# A nanobody against a Bacteroidales C_GCAxxG_C_C family protein

We start with a nanobody that sits against a largely helical face of a C_GCAxxG_C_C family protein from a Bacteroidales bacterium. However plausible they look, all the structures and binding effects here are computed, not measured. Numbering runs sequentially along each chain, without an antibody scheme.

Target: MNERVINKSKEYFNSGLGCAESVLLAITEAKNIQSELIPGIATGFCGGISRTNNMCGAVTGAIIAINLLYGRNKAGDPKEENFNKVQGFLEEFRKTFGTINCTELTGCDLSTESGREKFEVENINLKCTEFTGEATRIALEIIN

Starting nanobody: EVQLVESGGGLVQAGGSLRLSCVASGITLGDYAQAWYRQPPGNERDWVATILDDLLLYADSVKGRFTVSRDNAKNTLYLQMNSLEPEDTATYYCWDSKNKIWGQGTLVTVSS

Co-folded model of the target and the binder:
């Protein structure tokens, strides 16, 4: 199945990449997509969009991966297939975890020093590892 | 055939407790995420709790009162509901992420 790619995304996250970078890199490698822009185009989405209590980085990384396969290159090109796939991803992720918001998923307000300390002290990266793997799995089911 | 069957619902007074069970057949629960949802009368299904390996997540409205767990030997997902309130009245469903299936639901009625 896609288990190797899922495990690779978790390994990337545990090696120091952010959630969005890890999901994107694992999927693009599996699809033989190479670019000097990857994973760096995902960096700002990590940490609930740069520690602003926004969407989970695993979710945004998956959206970027979907965009690379189903995005458009010209203003007149249709976007409906891309939107349908992204909507399907969001529905499945939300069904699995109840939310797509970083702070709600982690219990940590990363915009604050105390929230960042809580993240480290409570090993919240272990939760984010699972969000990363699950986002990768869902994205692969949609893409493959 | 893959199937999820909930049980354990019923009528209970506010402050009481119930334990719901969700028995799976045709799949092994331990490898994928499972979730509990509830559908209050006349409303949409709301997420309640998720279990994925050792990861446990809860909706804010049930934190500290509900506990999700799994018994792999019995292939059964549980939801322990304590300190029940009338607002917890709903049909409770289990959901399996791998097969994307719902159980048939079990009704919980909490009277004041």
């Amino acid at each position: 199945m896609n288990e190797r790619v899922i495990n690779k995304s978790k390994e990337y996250f545990n090696s120091g990449l952010g959630c969005a970078e890890s999901v994107l890199l694992a999927i693009t490698e599996a699809k033989n997509i190479q670019s000097e822009l990857i994973p760096g185009i995902a960096t700002g989405f990590c940490g609930g969009i740069s520690r602003t209590n926004n969407m989970c980085g695993a979710v945004t990384g998956a959206i970027i991966a979907i965009n690379l396969l189903y995005g458009r290159n010209k203003a007149g090109d249709p976007k409906e297939e891309n939107f349908n796939k992204v909507q399907g991803f969001l529905e499945e992720f939300r069904k699995t975890f109840g939310t797509i918001n970083c702070t709600e998923l982690t219990g940590c307000d990363l915009s604050t020093e105390s929230g960042r300390e809580k993240f480290e002290v409570e090993n919240i990266n272990l939760k984010c590892t699972e969000f990363t793997g699950e986002a990768t799995r869902i994205a692969l089911e949609i893409i493959n | 055939e893959v199937q999820l069957v909930e049980s354990g619902g019923g009528l209970v007074q506010a402050g009481g407790s119930l334990r719901l069970s969700c028995v799976a057949s045709g799949i092994t629960l331990g490898d994928y995420a499972q979730a509990w949802y509830r559908q209050p009368p006349g409303n949409e299904r709301d997420w309640v709790a998720t279990i994925l390996d050792d990861l446990l997540l809860y909706a804010d409205s049930v934190k500290g009162r509900f506990t999700v767990s799994r018994d792999n030997a019995k292939n059964t997902l549980y939801l322990q509901m304590n300190s029940l309130e009338p607002e917890d009245t709903a049909t409770y469903y289990c959901w399996d992420s791998k097969n994307k299936i719902w159980g048939q639901g079990t009704l919980v009625t909490v009277s004041s």

The nanobody's framework Tyr37 and Trp47, with Thr50 of CDR2, cover the target's stretch from Lys95 to Gly98. Leucines in CDR2 meet the target's Phe97, Lys127 and Phe131. In CDR3, Trp95 lies across the target's Glu92, Lys95 and Thr96, while Lys100 forms salt bridges to its Glu92 and Glu141.

Each round makes replacements in the best nanobody so far, the template, and is judged against it.

## The rim of the interface

Round 1 is Asp53Ser. This CDR2 aspartate sits close to another negative charge, the target's Glu130. The calculation favors the replacement, and it enters the template. Serine makes no lasting contact, but the binder's Leu52 now reaches the target's Glu134, and Leu55 its Glu130. Removing the repulsion probably lets the loop settle closer.

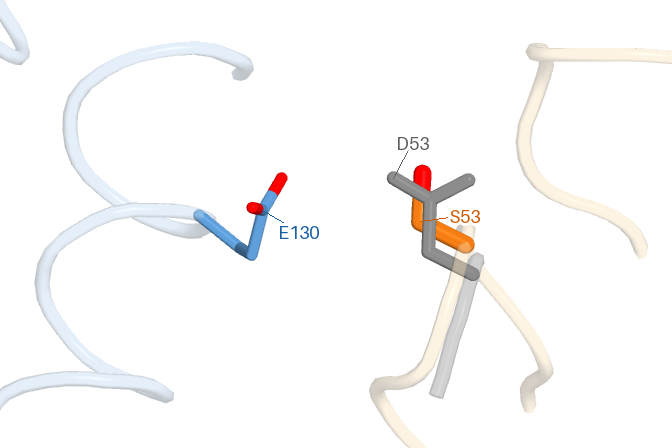
Asp53Ser beside the target's Glu130, with the old side chain gray, the new one orange and target residues blue. These views use one predicted model apiece and draw its polar contacts as dashes; some don't hold up in repeat predictions, and the text doesn't count them.

Round 2 is Tyr32Arg + Ser97Met. Tyr32, in CDR1, rests against the target's Arg137, while Ser97, in CDR3, grazes its Glu92, Thr96 and Glu134. The modelled interaction gets far weaker, with no reliable placement of the nanobody. Arginine facing arginine could repel, and methionine could crowd the site, but we cannot separate the two.

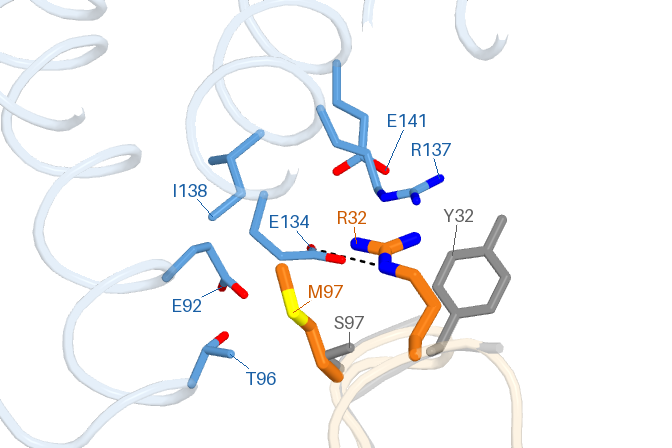
Tyr32Arg + Ser97Met near the target's Glu92, Thr96, Glu134 and Arg137.

Round 3, Tyr32Gly + Leu57Phe, changes that tyrosine beside the target's Arg137 and a CDR2 leucine touching its Phe97, Lys127 and Phe131. The pair is disfavored by the calculation. Phenylalanine keeps the leucine's partners, but glycine touches nothing, and neighbouring CDR2 residues lose some packing. Those losses may outweigh a new hydrogen bond from Ser53 to the target's Glu130.

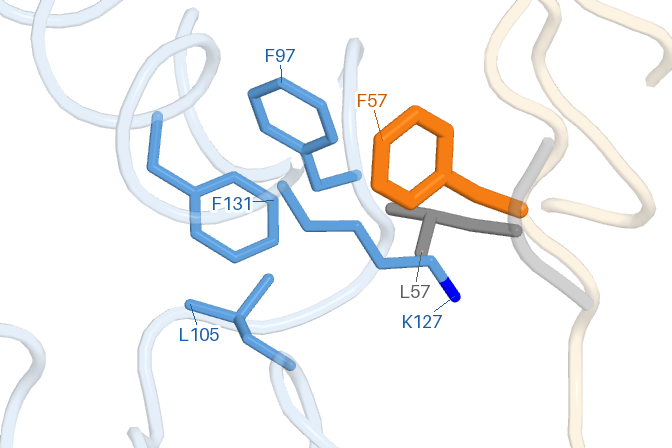
Leu57Phe among the target's Phe97, Leu105, Lys127 and Phe131.

Round 4 is Tyr32Thr + Leu55Ile. The tyrosine leans on the target's Arg137, and Leu55 on its Lys127, Glu130 and Phe131. The modelled interaction is essentially unchanged, so we keep the template. Threonine does not reach the target and isoleucine lets go of Phe131, which suggests that neither lost contact is indispensable.

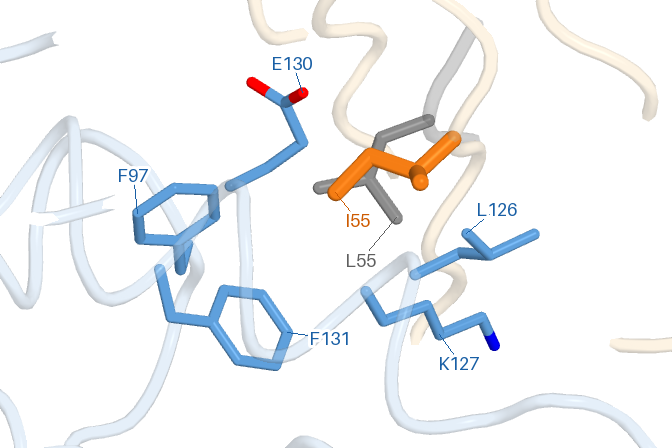
Leu55Ile near the target's Lys127, Glu130 and Phe131.

## Around the target's Thr96 and Phe97

Round 5 tries Ser97Pro alone, where the serine lightly brushes the target's Glu92, Thr96 and Glu134. The calculation strongly disfavors it and finds no convincing binding mode. Such faint contacts do not explain this; proline's rigid backbone may not suit CDR3 in these surroundings.

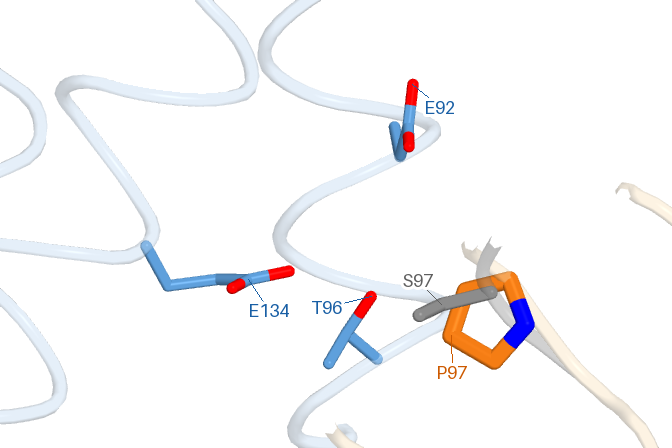
Ser97Pro near the target's Glu92, Thr96 and Glu134.

Round 6 is Ala35Tyr + Lys100Asn. Ala35, in CDR1, just reaches the target's Lys95 and Thr96, and Lys100 pairs with its Glu92 and Glu141. The modelled interaction becomes much weaker, and the orientation is uncertain. Tyrosine may be too big for the alanine's space, and asparagine cannot form salt bridges. Either could be responsible.

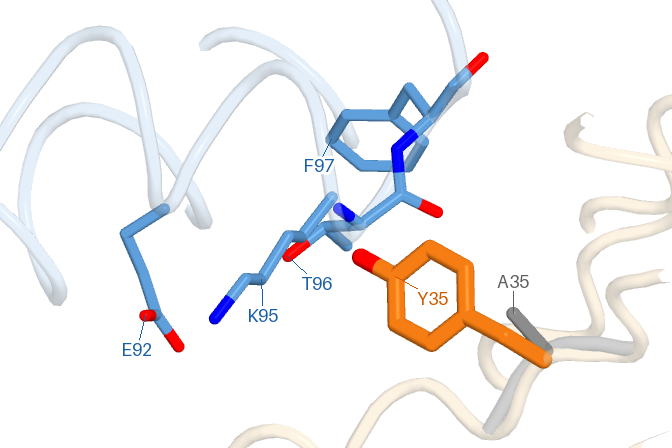
Ala35Tyr, overlaid on the template's pose, near the target's Lys95, Thr96 and Phe97.

Round 7 is Thr50Trp. The threonine hydrogen-bonds to the backbone of the target's Thr96 and touches its Phe97. This replacement is heavily disfavored by the calculation, leaving no dependable model of the complex. Most likely, a large ring cannot fit where a small hydroxyl meets the target's backbone.

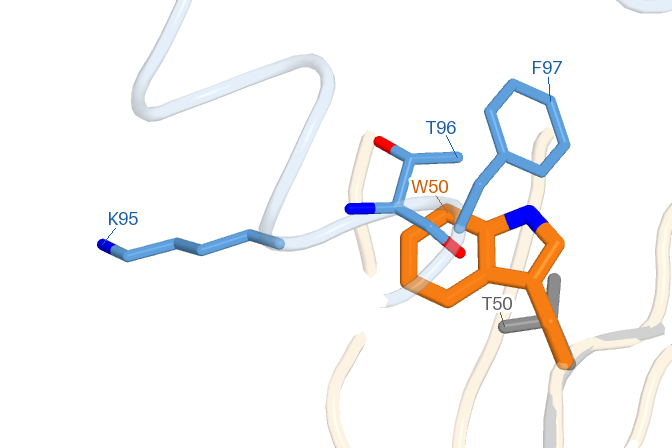
Thr50Trp, overlaid on the template's pose, beside the target's Lys95, Thr96 and Phe97.

## CDR2 and its neighbours

Round 8, Leu55Trp, replaces the leucine lying against the target's Lys127, Glu130 and Phe131. The modelled interaction weakens sharply, and the nanobody has no well-defined position. Since isoleucine was tolerated here, size is the likely problem.

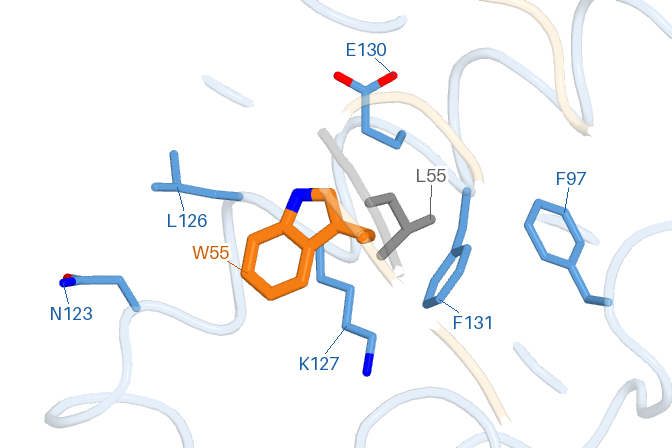
Leu55Trp near the target's Leu126, Lys127, Glu130 and Phe131.

Round 9 combines Tyr32Leu + Ala33Val + Leu52Gly + Leu55Asp. Tyr32 meets the target's Arg137, Ala33 skims its Thr96, Leu52 covers its Phe97 and Glu134, and Leu55 contacts its Lys127, Glu130 and Phe131. The calculation strongly disfavors the set and cannot place it reliably. Stripping hydrophobic side chains from CDR2 and adding an acid near the target's Glu130 are plausible causes, though neither is isolated.

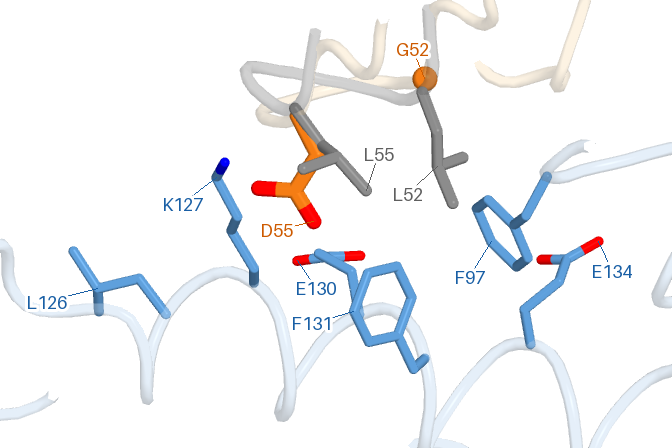
Leu52Gly + Leu55Asp, overlaid on the template's pose, near the target's Phe97, Glu130 and Phe131.

Round 10 is Leu52Ile, at the leucine touching the target's Phe97 and Glu134. The modelled interaction gets weaker. Isoleucine keeps Phe97 but trades Glu134 for Glu130. Elsewhere, Leu55 loses the target's Phe131, Trp95 its Thr96, and Lys100 its salt bridge to Glu92. Branching nearer the backbone may shift how the whole nanobody sits.

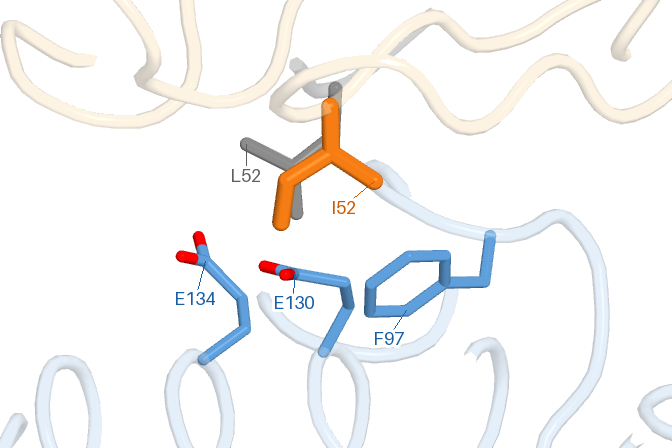
Leu52Ile beside the target's Phe97, Glu130 and Glu134.

Round 11 is Tyr32Ser + Thr50Tyr + Leu52Asn + Lys100Ala. On the target, the old residues engage Arg137, the Thr96 backbone and Phe97, Phe97 and Glu134, and Glu92 and Glu141, respectively. The combination is strongly disfavored by the calculation, with no trustworthy arrangement. A ring at binder position 50 recalls round 7, but lost packing and charge pairing could matter as much.

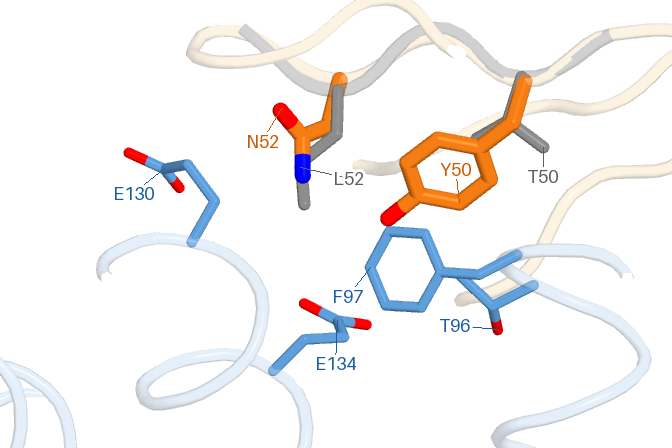
Thr50Tyr + Leu52Asn, overlaid on the template's pose, near the target's Thr96, Phe97, Glu130 and Glu134.

Round 12 is Ala35Val + Leu57Trp. The alanine is in marginal contact with the target's Lys95 and Thr96, and the leucine lies against its Phe97, Lys127 and Phe131. The modelled interaction gets stronger, and both replacements join the template.

Valine now presses against the target's Thr96. Tryptophan keeps the leucine's partners and hydrogen-bonds to the backbone of the target's Leu105, something neither leucine nor phenylalanine can do with its side chain. Tyr32 also gains a hydrogen bond to the target's Glu3. Better filling and added polar bonds probably help, though we cannot divide the credit.

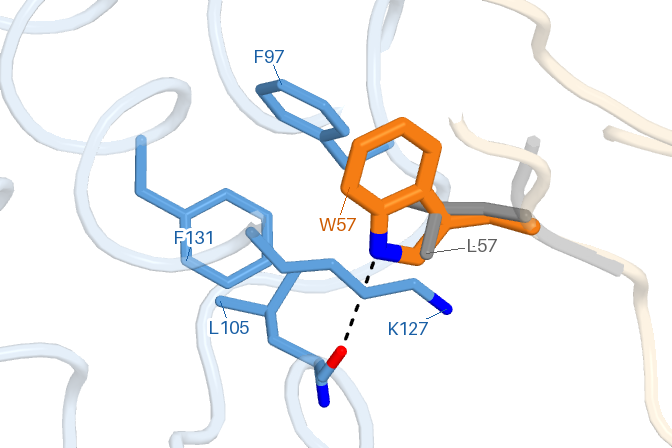
Leu57Trp among the target's Phe97, Leu105, Lys127 and Phe131.

## CDR3, CDR1 and the target's Arg137

Round 13 is Lys98Trp, at a CDR3 lysine with no persistent target contact. The calculation disfavors it. The new ring does lie against the target's Arg137, ordinarily a reasonable pairing, so the contacts do not explain the result.

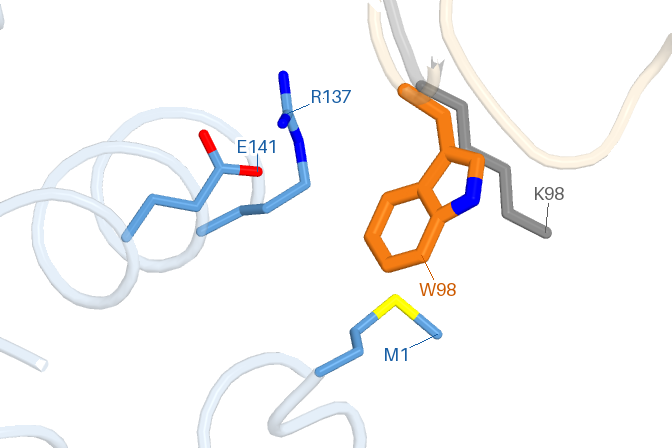
Lys98Trp near the target's Met1, Arg137 and Glu141.

Round 14 tries Ser97Pro on this template, where the serine grazes the target's Glu92, Thr96 and Arg137. The modelled interaction weakens, although this time the nanobody keeps a defined position. Proline makes the same faint contacts, but Tyr32 loses the target's Glu3 and Arg137, and Trp95 its Glu92. The stiffer loop may be displacing its neighbours.

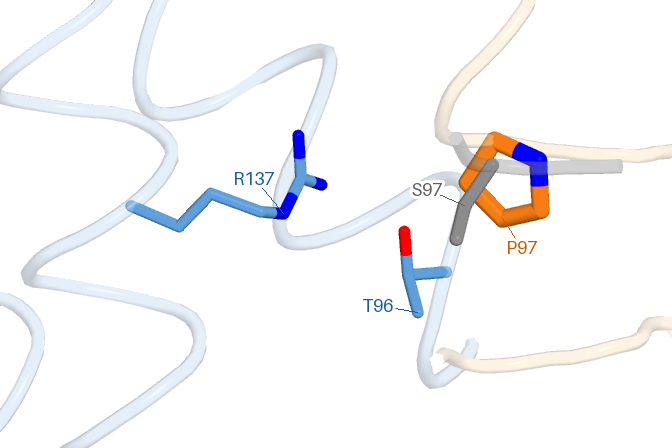
Ser97Pro near the target's Thr96 and Arg137.

Round 15 joins Ser97Pro + Lys98Trp, replacing the lightly touching serine and the unengaged lysine together. The pair is disfavored by the calculation. Tryptophan reaches the target's Arg137, but Tyr32 again loses that residue and Glu3, and Val35 comes away from the target's Thr96. Perhaps the altered loop and the tyrosine compete for space.

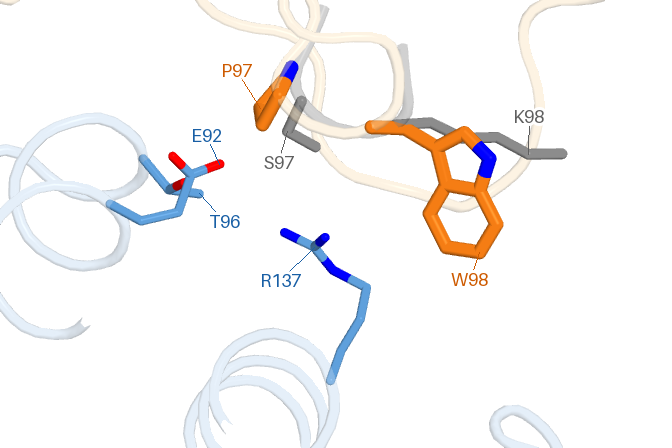
Ser97Pro + Lys98Trp near the target's Glu92, Thr96 and Arg137.

Round 16 is Tyr32Asn + Thr50Ser + Trp95Thr + Lys100Glu. Tyr32 contacts the target's Glu3 and Arg137, Thr50 its Thr96 backbone, Trp95 its Glu92 and Lys95, and Lys100 its Glu141. The modelled interaction gets weaker. Serine preserves the backbone hydrogen bond, but Asn32 and Thr95 fall out of contact. Glu100 finds a salt bridge to the target's Lys95 while sitting near its like-charged Glu92. Lost aromatic packing and that repulsion may both contribute.

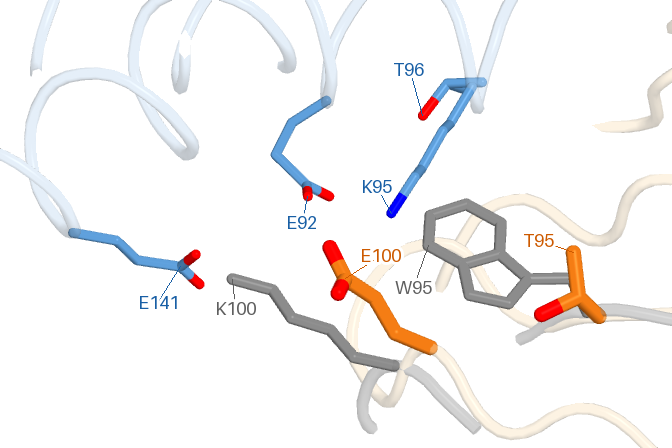
Trp95Thr + Lys100Glu near the target's Glu92, Lys95, Thr96 and Glu141.

Round 17 is Tyr32Gly + Leu56Thr + Ser97Pro + Lys98Trp. Tyr32 touches the target's Glu3 and Arg137, and Leu56, in CDR2, hydrogen-bonds through its backbone to the target's Lys127. Ser97 makes only glancing contacts, and Lys98 none that last. The calculation favors this combination, which becomes the template.

Glycine gives up the tyrosine's contacts, and threonine keeps the backbone bond. Proline now sits against the target's Thr96, while tryptophan lies along its Glu134 and Arg137 and hydrogen-bonds to Glu134. Compare round 15: the difference is Tyr32Gly + Leu56Thr. Removing the tyrosine plausibly makes room for CDR3, though the threonine may contribute too.

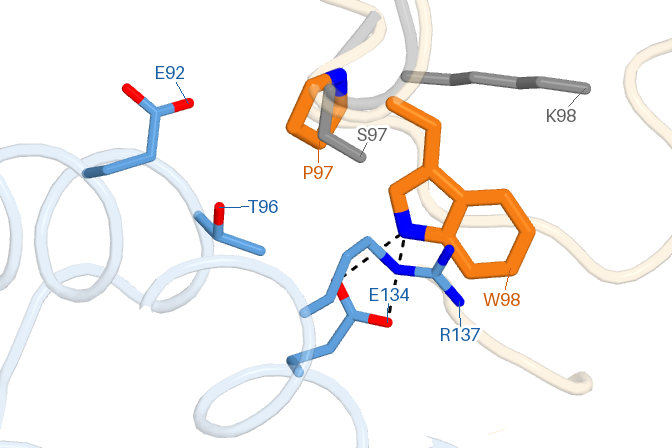
Ser97Pro + Lys98Trp beside the target's Glu92, Thr96, Glu134 and Arg137.

Round 18 is Ala33Ser + Trp98Lys. The alanine has no stable target contact, while the tryptophan engages the target's Glu134 and Arg137. The modelled interaction gets weaker, and the template stands. Serine merely brushes the target's Thr96 and Glu134, and lysine its Arg137 and Glu141. Losing the ring's packing and hydrogen bond is the likelier cause, although the serine is not tested alone.

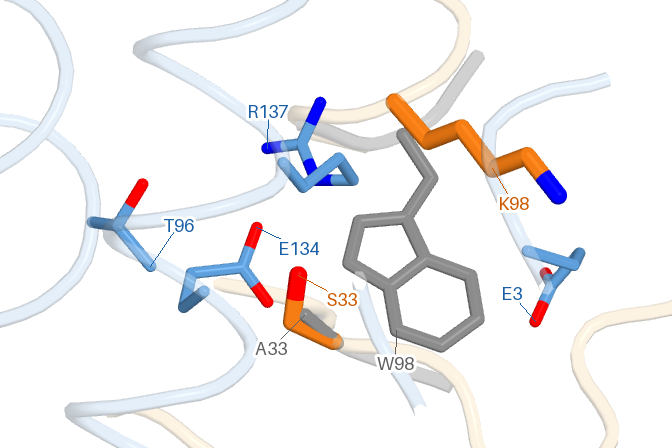
Ala33Ser + Trp98Lys near the target's Glu3, Thr96, Glu134 and Arg137.

## What this target wants

The best design comes from round 17 and carries Tyr32Gly + Ala35Val + Asp53Ser + Leu56Thr + Leu57Trp + Ser97Pro + Lys98Trp. Its interface is confidently modelled, and its predicted interaction is far stronger than the starting nanobody's.

Its sequence: EVQLVESGGGLVQAGGSLRLSCVASGITLGDGAQVWYRQPPGNERDWVATILSDLTWYADSVKGRFTVSRDNAKNTLYLQMNSLEPEDTATYYCWDPWNKIWGQGTLVTVSS

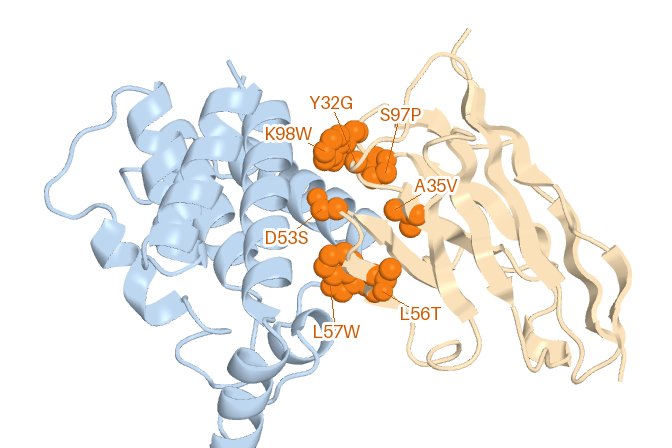
The final complex, with the target pale blue, the nanobody pale orange and side chains that differ from the start as orange spheres.

The predictions favor close coverage of the target's Lys95 to Gly98. The binder supplies aromatic side chains at Tyr37, Trp47, Trp95 and Trp102, a modest hydrophobic one at Val35, and a small hydroxyl at Thr50 for the target's backbone.

In CDR2, they favor leucine at 52, a mid-sized aliphatic residue at 55, and neutral serine at 53, which ends up hydrogen-bonded to the target's Glu130. Tryptophan suits 57, between the target's Phe97 and Phe131 and within reach of its Leu105 backbone.

In CDR3, the favored design keeps a positive Lys100 by the target's Glu92 and Glu141, and puts Trp98 against its Glu134 and Arg137. That tryptophan and Pro97 are favored only in the company of Gly32 and Thr56, so treat them as a set.

The predictions argue against an acid beside the target's Glu130, large rings at binder positions 50 and 55, and isoleucine at 52. Less certainly, because they come only in combinations, they also discourage a ring at 35, arginine at 32, and losing the positive charge at 100.